# Shaping a minibinder against a YCII-related domain

A leucine on one strand of the target met helix, strand and loop of the starting binder alike. The target was a YCII-related domain-containing protein from Actinomycetota, and its partner was a 63-residue minibinder. All structures and outcomes described here came from computation, not from measurement.

Target sequence: MFLLRATYNRPIEEVDQLLEGHKAWIMKNFDEGRILLTARQVPLTGGIILARGESAEEMWAMLEEDPFKSSGMADYEVLEYAPVRAAEGVEGLLED

Starting binder sequence: SLSRAQKTGLTRLAYLLMRAIARRDGDDGFKPSNVKVDFPDSDDDYEFAQSVLAEIEAEEEQQ

Backbone model:
């Protein structure tokens, strides 16, 4: 599981022409199972995308197709987390 | 497509992660009203996500 944190460099009003492409990019990746949800911060200074994939390299490849990323409107941070591994660690403790 | 249980879990996770980032940046007042969660395939999921966020806010106020 990946957290993709977006930080916006410009007010969203200055990039209205990119918005349709950004929304299409979100929908495509949601339909294909890579994006699970998006969340926007209020006030709108950025947000997060919760995503699924095999590697951070895959996530960066997906992000390069985002018009917000390629234009420089959004800077992204990619964080990997593995909640399933925590469940396995708890199982080992229960065996004692 | 995601089940209601999966959407609940993902909404809670999204809020907790955003709150953790806010606290790292020195904002200890981050709360569910600072979040809008979207599931891109349905407008009906917005109201569901808002109900989950409202439950989280009520839980935090009991702390």
């Amino acid at each position: 599981m990946f957290l993709l944190r977006a930080t916006y460099n410009r007010p969203i009003e200055e990039v209205d022409q990119l918005l349709e492409g950004h929304k299409a990019w979100i929908m495509k990746n949601f339909d294909e199972g890579r994006i699970l949800l998006t969340a926007r911060q209020v006030p709108l200074t950025g947000g997060i995308i919760l995503a699924r994939g095999e590697s951070a390299e895959e996530m960066w490849a997906m992000l390069e197709e985002d018009p917000f990323k390629s234009s420089g409107m959004a800077d992204y941070e990619v964080l990997e987390y593995a909640p399933v591994r925590a469940a396995e660690g708890v199982e080992g403790l229960l065996e004692d | 497509s995601l089940s209601r249980a999966q959407k609940t879990g993902l909404t809670r996770l999204a809020y907790l992660l955003m709150r953790a980032i806010a606290r790292r940046d020195g904002d200890d007042g981050f709360k569910p009203s600072n979040v809008k969660v979207d599931f891109p395939d349905s407008d009906d999921d917005y109201e569901f996500a808002q109900s989950v966020l409202a439950e989280i806010e009520a839980e935090e106020e009991q702390q």

That leucine was target L37. The binder's first helix lay across it and other hydrophobic side chains, reaching as far as target R5, while a short binder strand paired with the backbone of target T38 and R40. Each step below was made on the best design so far. Residues belong to the binder unless marked as the target's.

## The strand and its surroundings

Step 1. Relative to the starting design, D43P was predicted to bind about the same. Neither aspartate nor proline at this position in the second helix made a lasting contact with the target, which may explain the indifference. The starting design was retained.

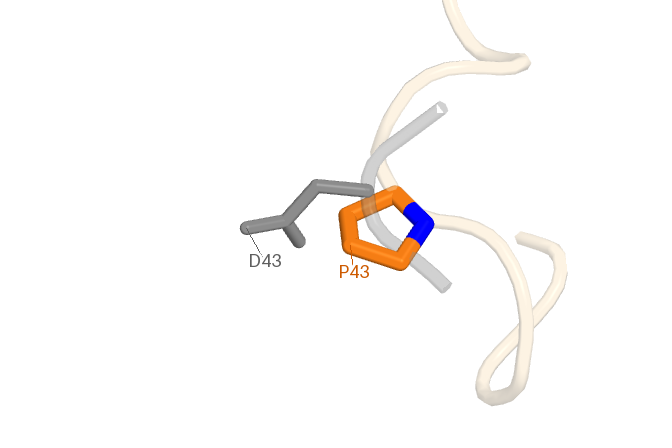
D43P, with the old side chain in gray and the new in orange; target residues, blue in close-ups, are too distant to be drawn here. Each close-up shows one of several predicted models, with close polar atoms joined by dashes; the discussion ignores those that don't recur across predictions.

Step 2. S33Y + V35W seemed, in the prediction, to hurt binding severely. S33, in a loop, had only grazed target V42, and V35, on the strand, had lightly touched target A39, R40 and V42. The variant could not be placed reliably on the target and was dropped. Larger rings may have crowded the strand pairing, but neither substitution was tested alone.

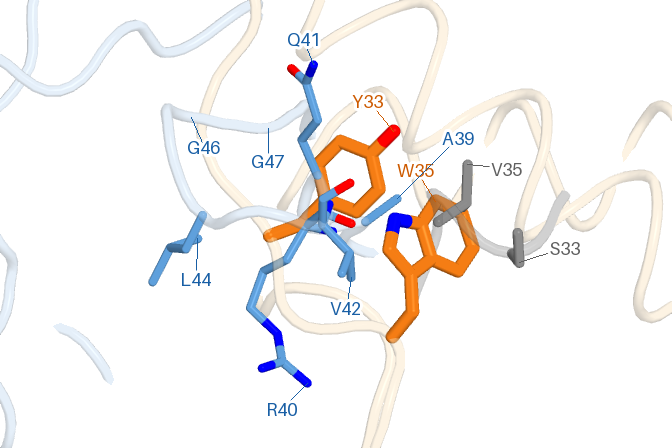
S33Y + V35W laid onto the earlier design's pose, with target residues including A39, R40, Q41 and V42.

## The first helix and target R5

Step 3. Introduced into the first helix, L17T was a predicted setback for binding and was not kept. Leucine had rested against target L3. Threonine reached both target L3 and I48, while P40 lost its contact with target I26. A small polar side chain probably suited this hydrophobic patch less well, even though it gained a neighbor.

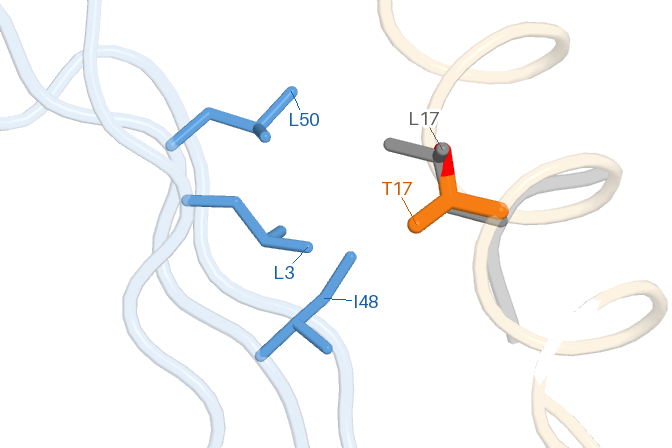
L17T beside target L3, I48 and L50.

Step 4. With D25E installed, the design was expected to be a superior binder, and it became the best design so far. Both aspartate and glutamate formed a salt bridge from the first helix to target R5. The extra methylene group of glutamate may have let the charges meet with less strain.

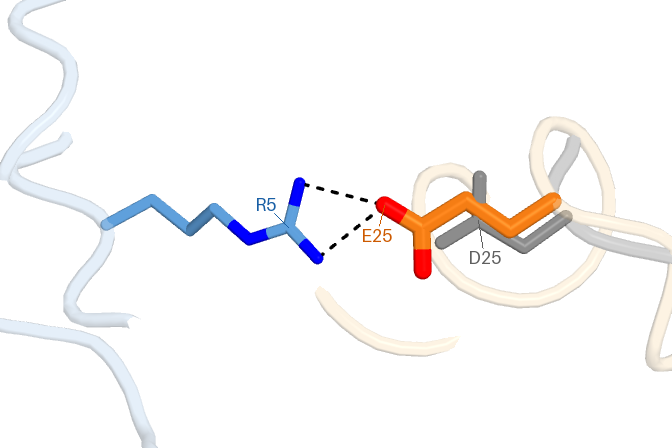
D25E beside target R5.

Step 5. The computed effect of E25K on binding was a reduction. The salt bridge gave way to a positive lysine close to the equally positive target R5. Exchanging attraction for repulsion was the likely cause, and E25 stayed.

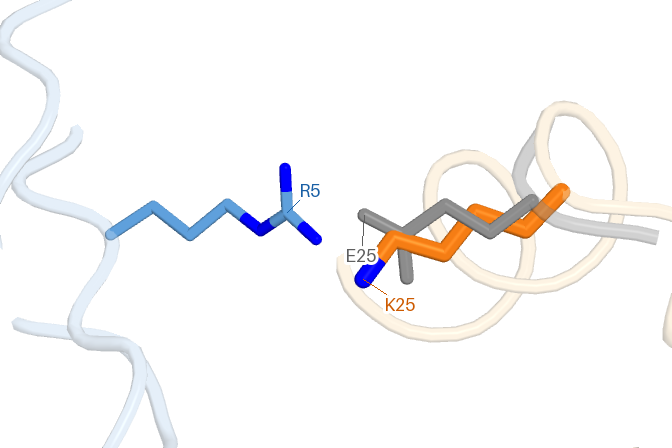
E25K beside target R5.

## The strand and the loop beyond it

Step 6. In the mutant E25S + F39W, predicted binding was diminished. Serine made no persistent target contact, so the bridge to target R5 was gone. In the loop after the strand, tryptophan kept phenylalanine's contact with target L37 and added target F30. The missing bridge could account for the decline, although the tryptophan's own effect remained unknown. Neither substitution was kept.

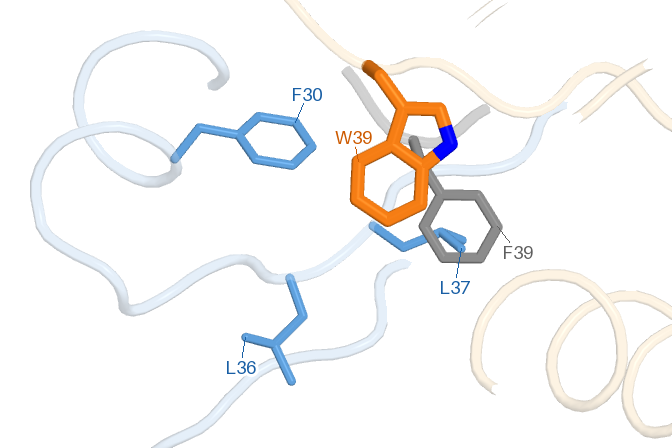
F39W beside target F30, L36 and L37.

Step 7. Relative to the best design so far, P40G was predicted to bind better, and it was carried forward. Proline had lain against target M27 and F30, whereas glycine only brushed target F30, and D38 lost its salt bridge to target R40. These losses did not explain the gain. Possibly the freer backbone of glycine let the loop relax.

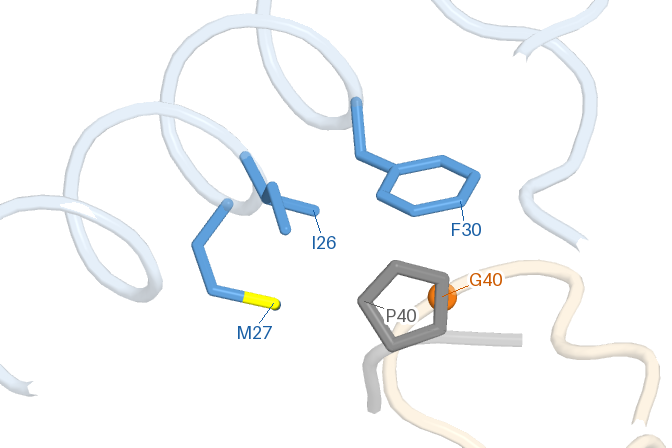
P40G beside target I26, M27 and F30.

Step 8. D38L appeared to hurt modelled binding badly and was discarded. The backbone hydrogen bond from this strand position to target T38 survived, so the contacts offered no explanation. The salt bridge to target R40 had already disappeared in the previous step, and its loss could not be blamed on leucine.

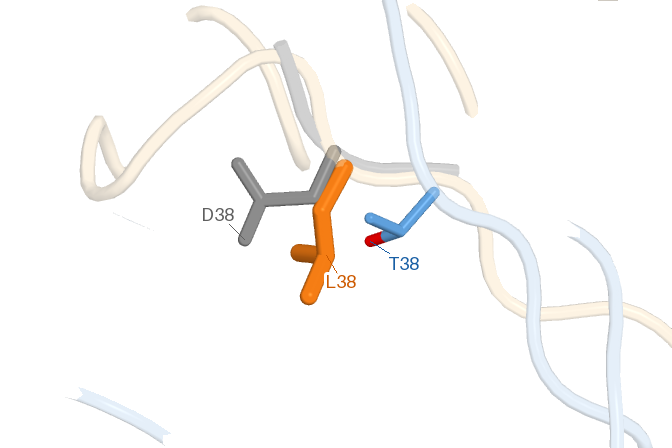
D38L beside target T38.

## Helix and loops around target L37

Step 9. Placed in the first helix, L10Q was a major setback for predicted binding. Leucine had nestled against target L37, but glutamine only skimmed target L36, L37, G89 and V90. A new contact between M18 and target R40 did not make up for it. The polar amide was probably a poor match for this nonpolar surface, and L10 stayed.

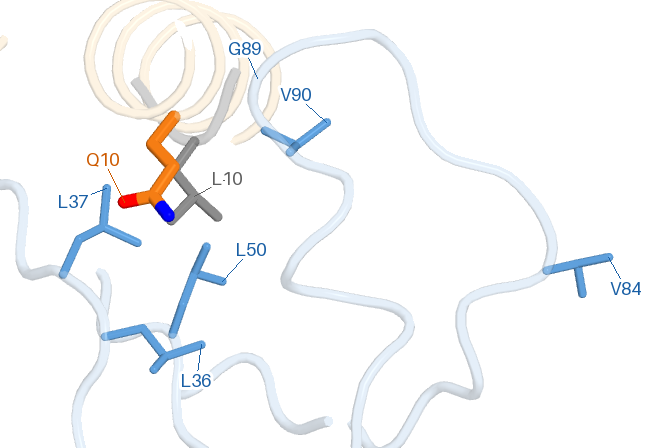
L10Q among target residues including L36, L37, G89 and V90.

Step 10. With D41N + D43P installed, the design was computed to be a better binder, and both substitutions were carried forward. D41, in the loop, had lacked a stable target contact, whereas asparagine settled against target M27. Position 43 still had no regular partner. Because D43P alone had been neutral, D41N was the likelier source of the gain, although that earlier test used a different background.

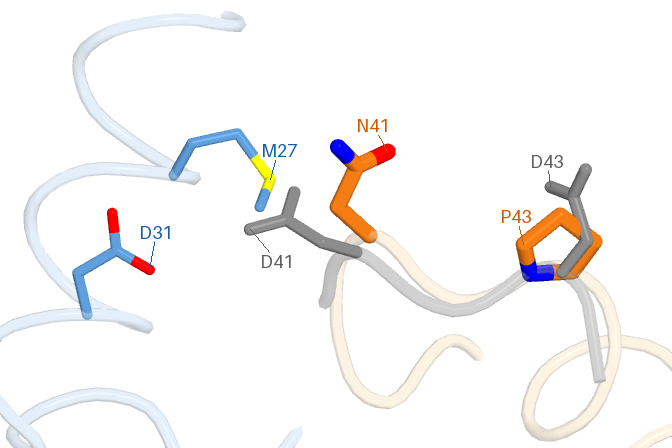
D41N + D43P with target M27 and D31.

Step 11. The predicted effect of L2R + F39Y on binding was a large reduction, and the pair was dropped. L2, in the N-terminal loop, had leaned on target L93, but arginine merely grazed target L36. Tyrosine exchanged the packing of F39 against target L37 for glancing contacts with target F30, L36 and L37, while M18 gained target R40. Both substitutions brought polar groups to hydrophobic contacts, and either could have been responsible.

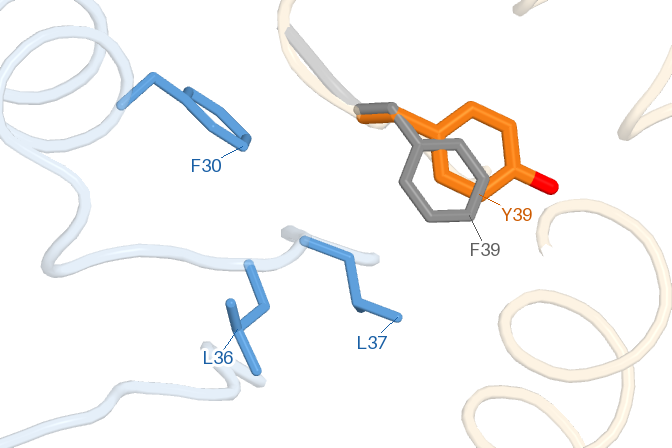
F39Y beside target F30, L36 and L37.

Step 12. In the mutant L10V, computed binding was greatly diminished. In the best design so far, L10 lay against target L37, V90 and L93. Valine retained target L37 and L93 but lost target V90. Taken with L10Q, this suggested that the position needed the reach and shape of leucine as well as its hydrophobicity. Leucine was retained.

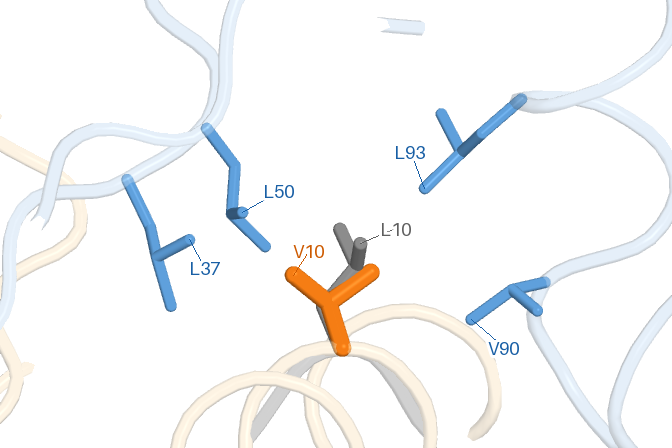
L10V among target L37, L50, V90 and L93.

## The first helix and the N-terminal loop

Step 13. Compared with the best design so far, M18Q was predicted to bind far worse and was set aside. Methionine had extended from the first helix to target A39, Q41 and I48. Glutamine kept target A39 and I48 and formed a hydrogen bond to the backbone of target A39, but lost target Q41. The new bond probably did not repay the lost packing and the cost of removing an amide from water.

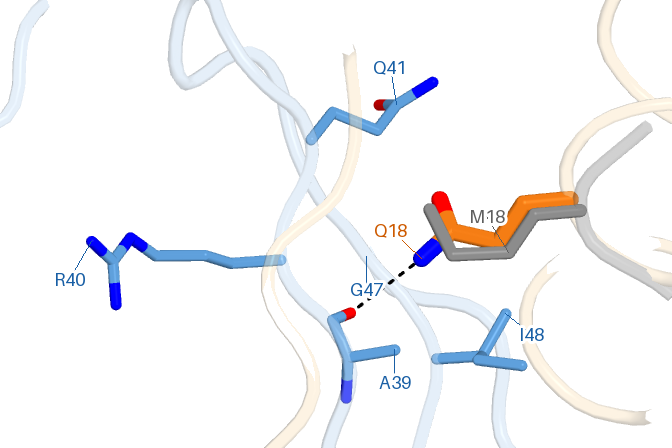
M18Q among target A39, R40, Q41, G47 and I48.

Step 14. Q6R + M18Q seemed to damage predicted binding severely and was not kept. Q6, early in the first helix, had only brushed target G89, V90 and L93, while M18 had fitted against target A39, Q41 and I48. No dependable arrangement of the variant complex emerged. Since M18Q alone had been very costly, the step showed only that Q6R did not rescue it.

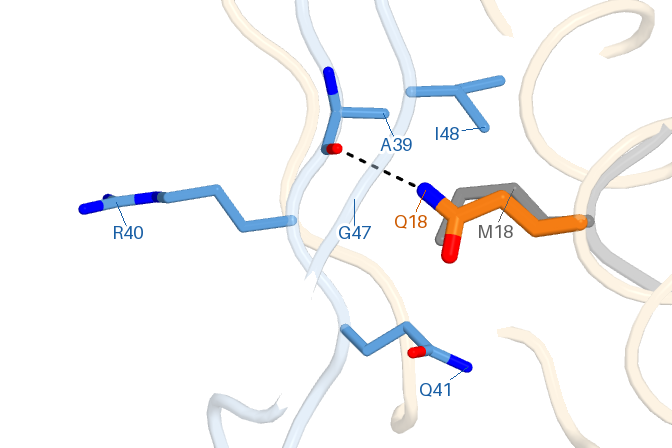
The M18Q substitution with target A39, R40, Q41, G47 and I48.

Step 15. Introduced together, L2I + E25I were a large setback for modelled binding. Isoleucine at position 2 gave up target L93 for a faint touch on target L36. At position 25 it could not form the salt bridge to target R5 and found no other lasting contact. Either loss may have mattered, and both substitutions were discarded.

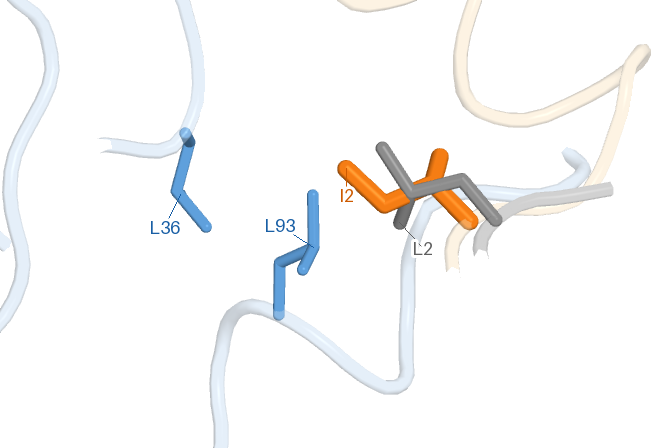
L2I beside target L36 and L93.

Step 16. With A5L installed, the design was expected to be an equivalent binder. Alanine, near the start of the first helix, had scarcely reached target G89, and leucine had no consistent partner. The added hydrophobic bulk apparently had nothing to settle against, and the best design so far was unchanged.

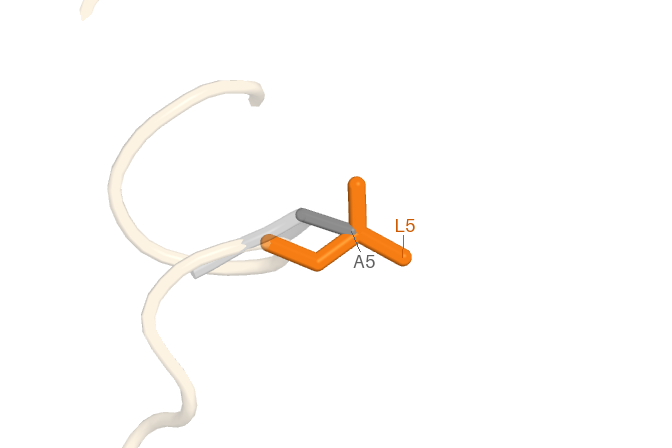
A5L, with no target residue near enough to be drawn.

Step 17. Judged against the best design so far, the computed effect of L2P + Y46H was a reduction in binding. Proline lost the contact of L2 with target L93, and histidine, in the second helix, lost the slight contact of Y46 with target R40. Elsewhere, L13 gained target Y81 and L17 lost target I48. The result fitted a role for L2 without isolating it, and the pair was dropped.

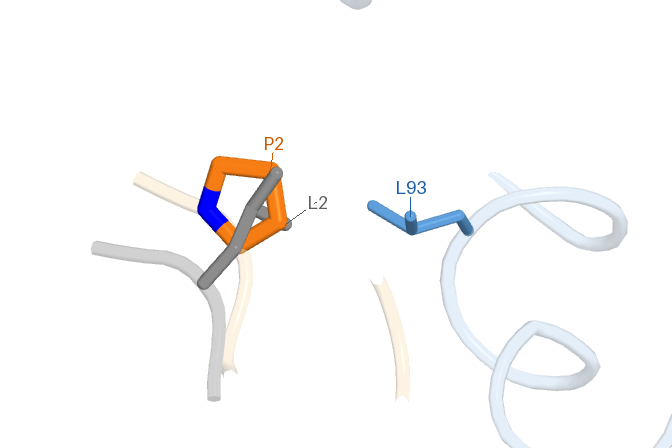
L2P beside target L93.

Step 18. In the mutant A14Y + D38V, predicted binding was sharply diminished. A14, in the first helix, had sat against target L37, and D38 had paired with the backbone of target T38. The variant had no trustworthy placement and was rejected. Tyrosine may have been too large for the space alanine occupied, but replacing D38 with a hydrophobic residue had already been costly by itself.

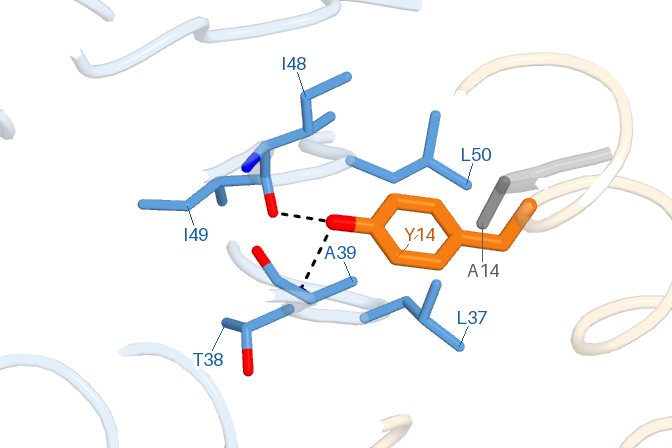
A14Y among target residues including L37, T38, A39, I48 and L50.

## The whole interface

The best design overall carried D25E + P40G + D41N + D43P. It was predicted to bind far better than the starting design, and its interface was modelled with confidence.

Final binder sequence: SLSRAQKTGLTRLAYLLMRAIARREGDDGFKPSNVKVDFGNSPDDYEFAQSVLAEIEAEEEQQ

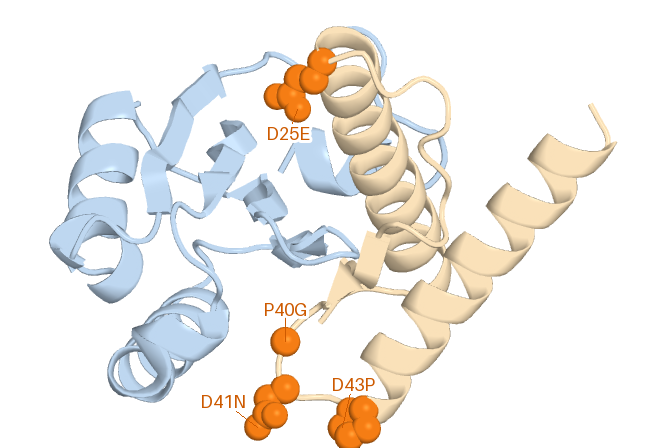
The final complex, with the target in pale blue, the binder in pale orange and the side chains that differ from the start as orange spheres.

The predictions favored a hydrophobic helix face, with L10 against target L37, V90 and L93, L13 against target L50, A14 against target L37, L17 against target I48, and M18 against target A39, Q41 and I48. They also favored an acid opposite target R5, with glutamate preferred to aspartate at position 25. Beside the helix, N34, K36 and D38 made backbone hydrogen bonds to target V42, R40 and T38, respectively. The preferred loop had F39 against target L37, glycine at position 40 and, probably, asparagine at position 41 against target M27.

The predictions disfavored polar side chains at positions 10, 17 and 18, the shorter valine at 10, a positive charge at 25 and leucine at 38. With less certainty, because the substitutions came in pairs, they also argued against replacing L2, which met target L93, against altering F39, and against large aromatic rings at positions 14, 33 and 35.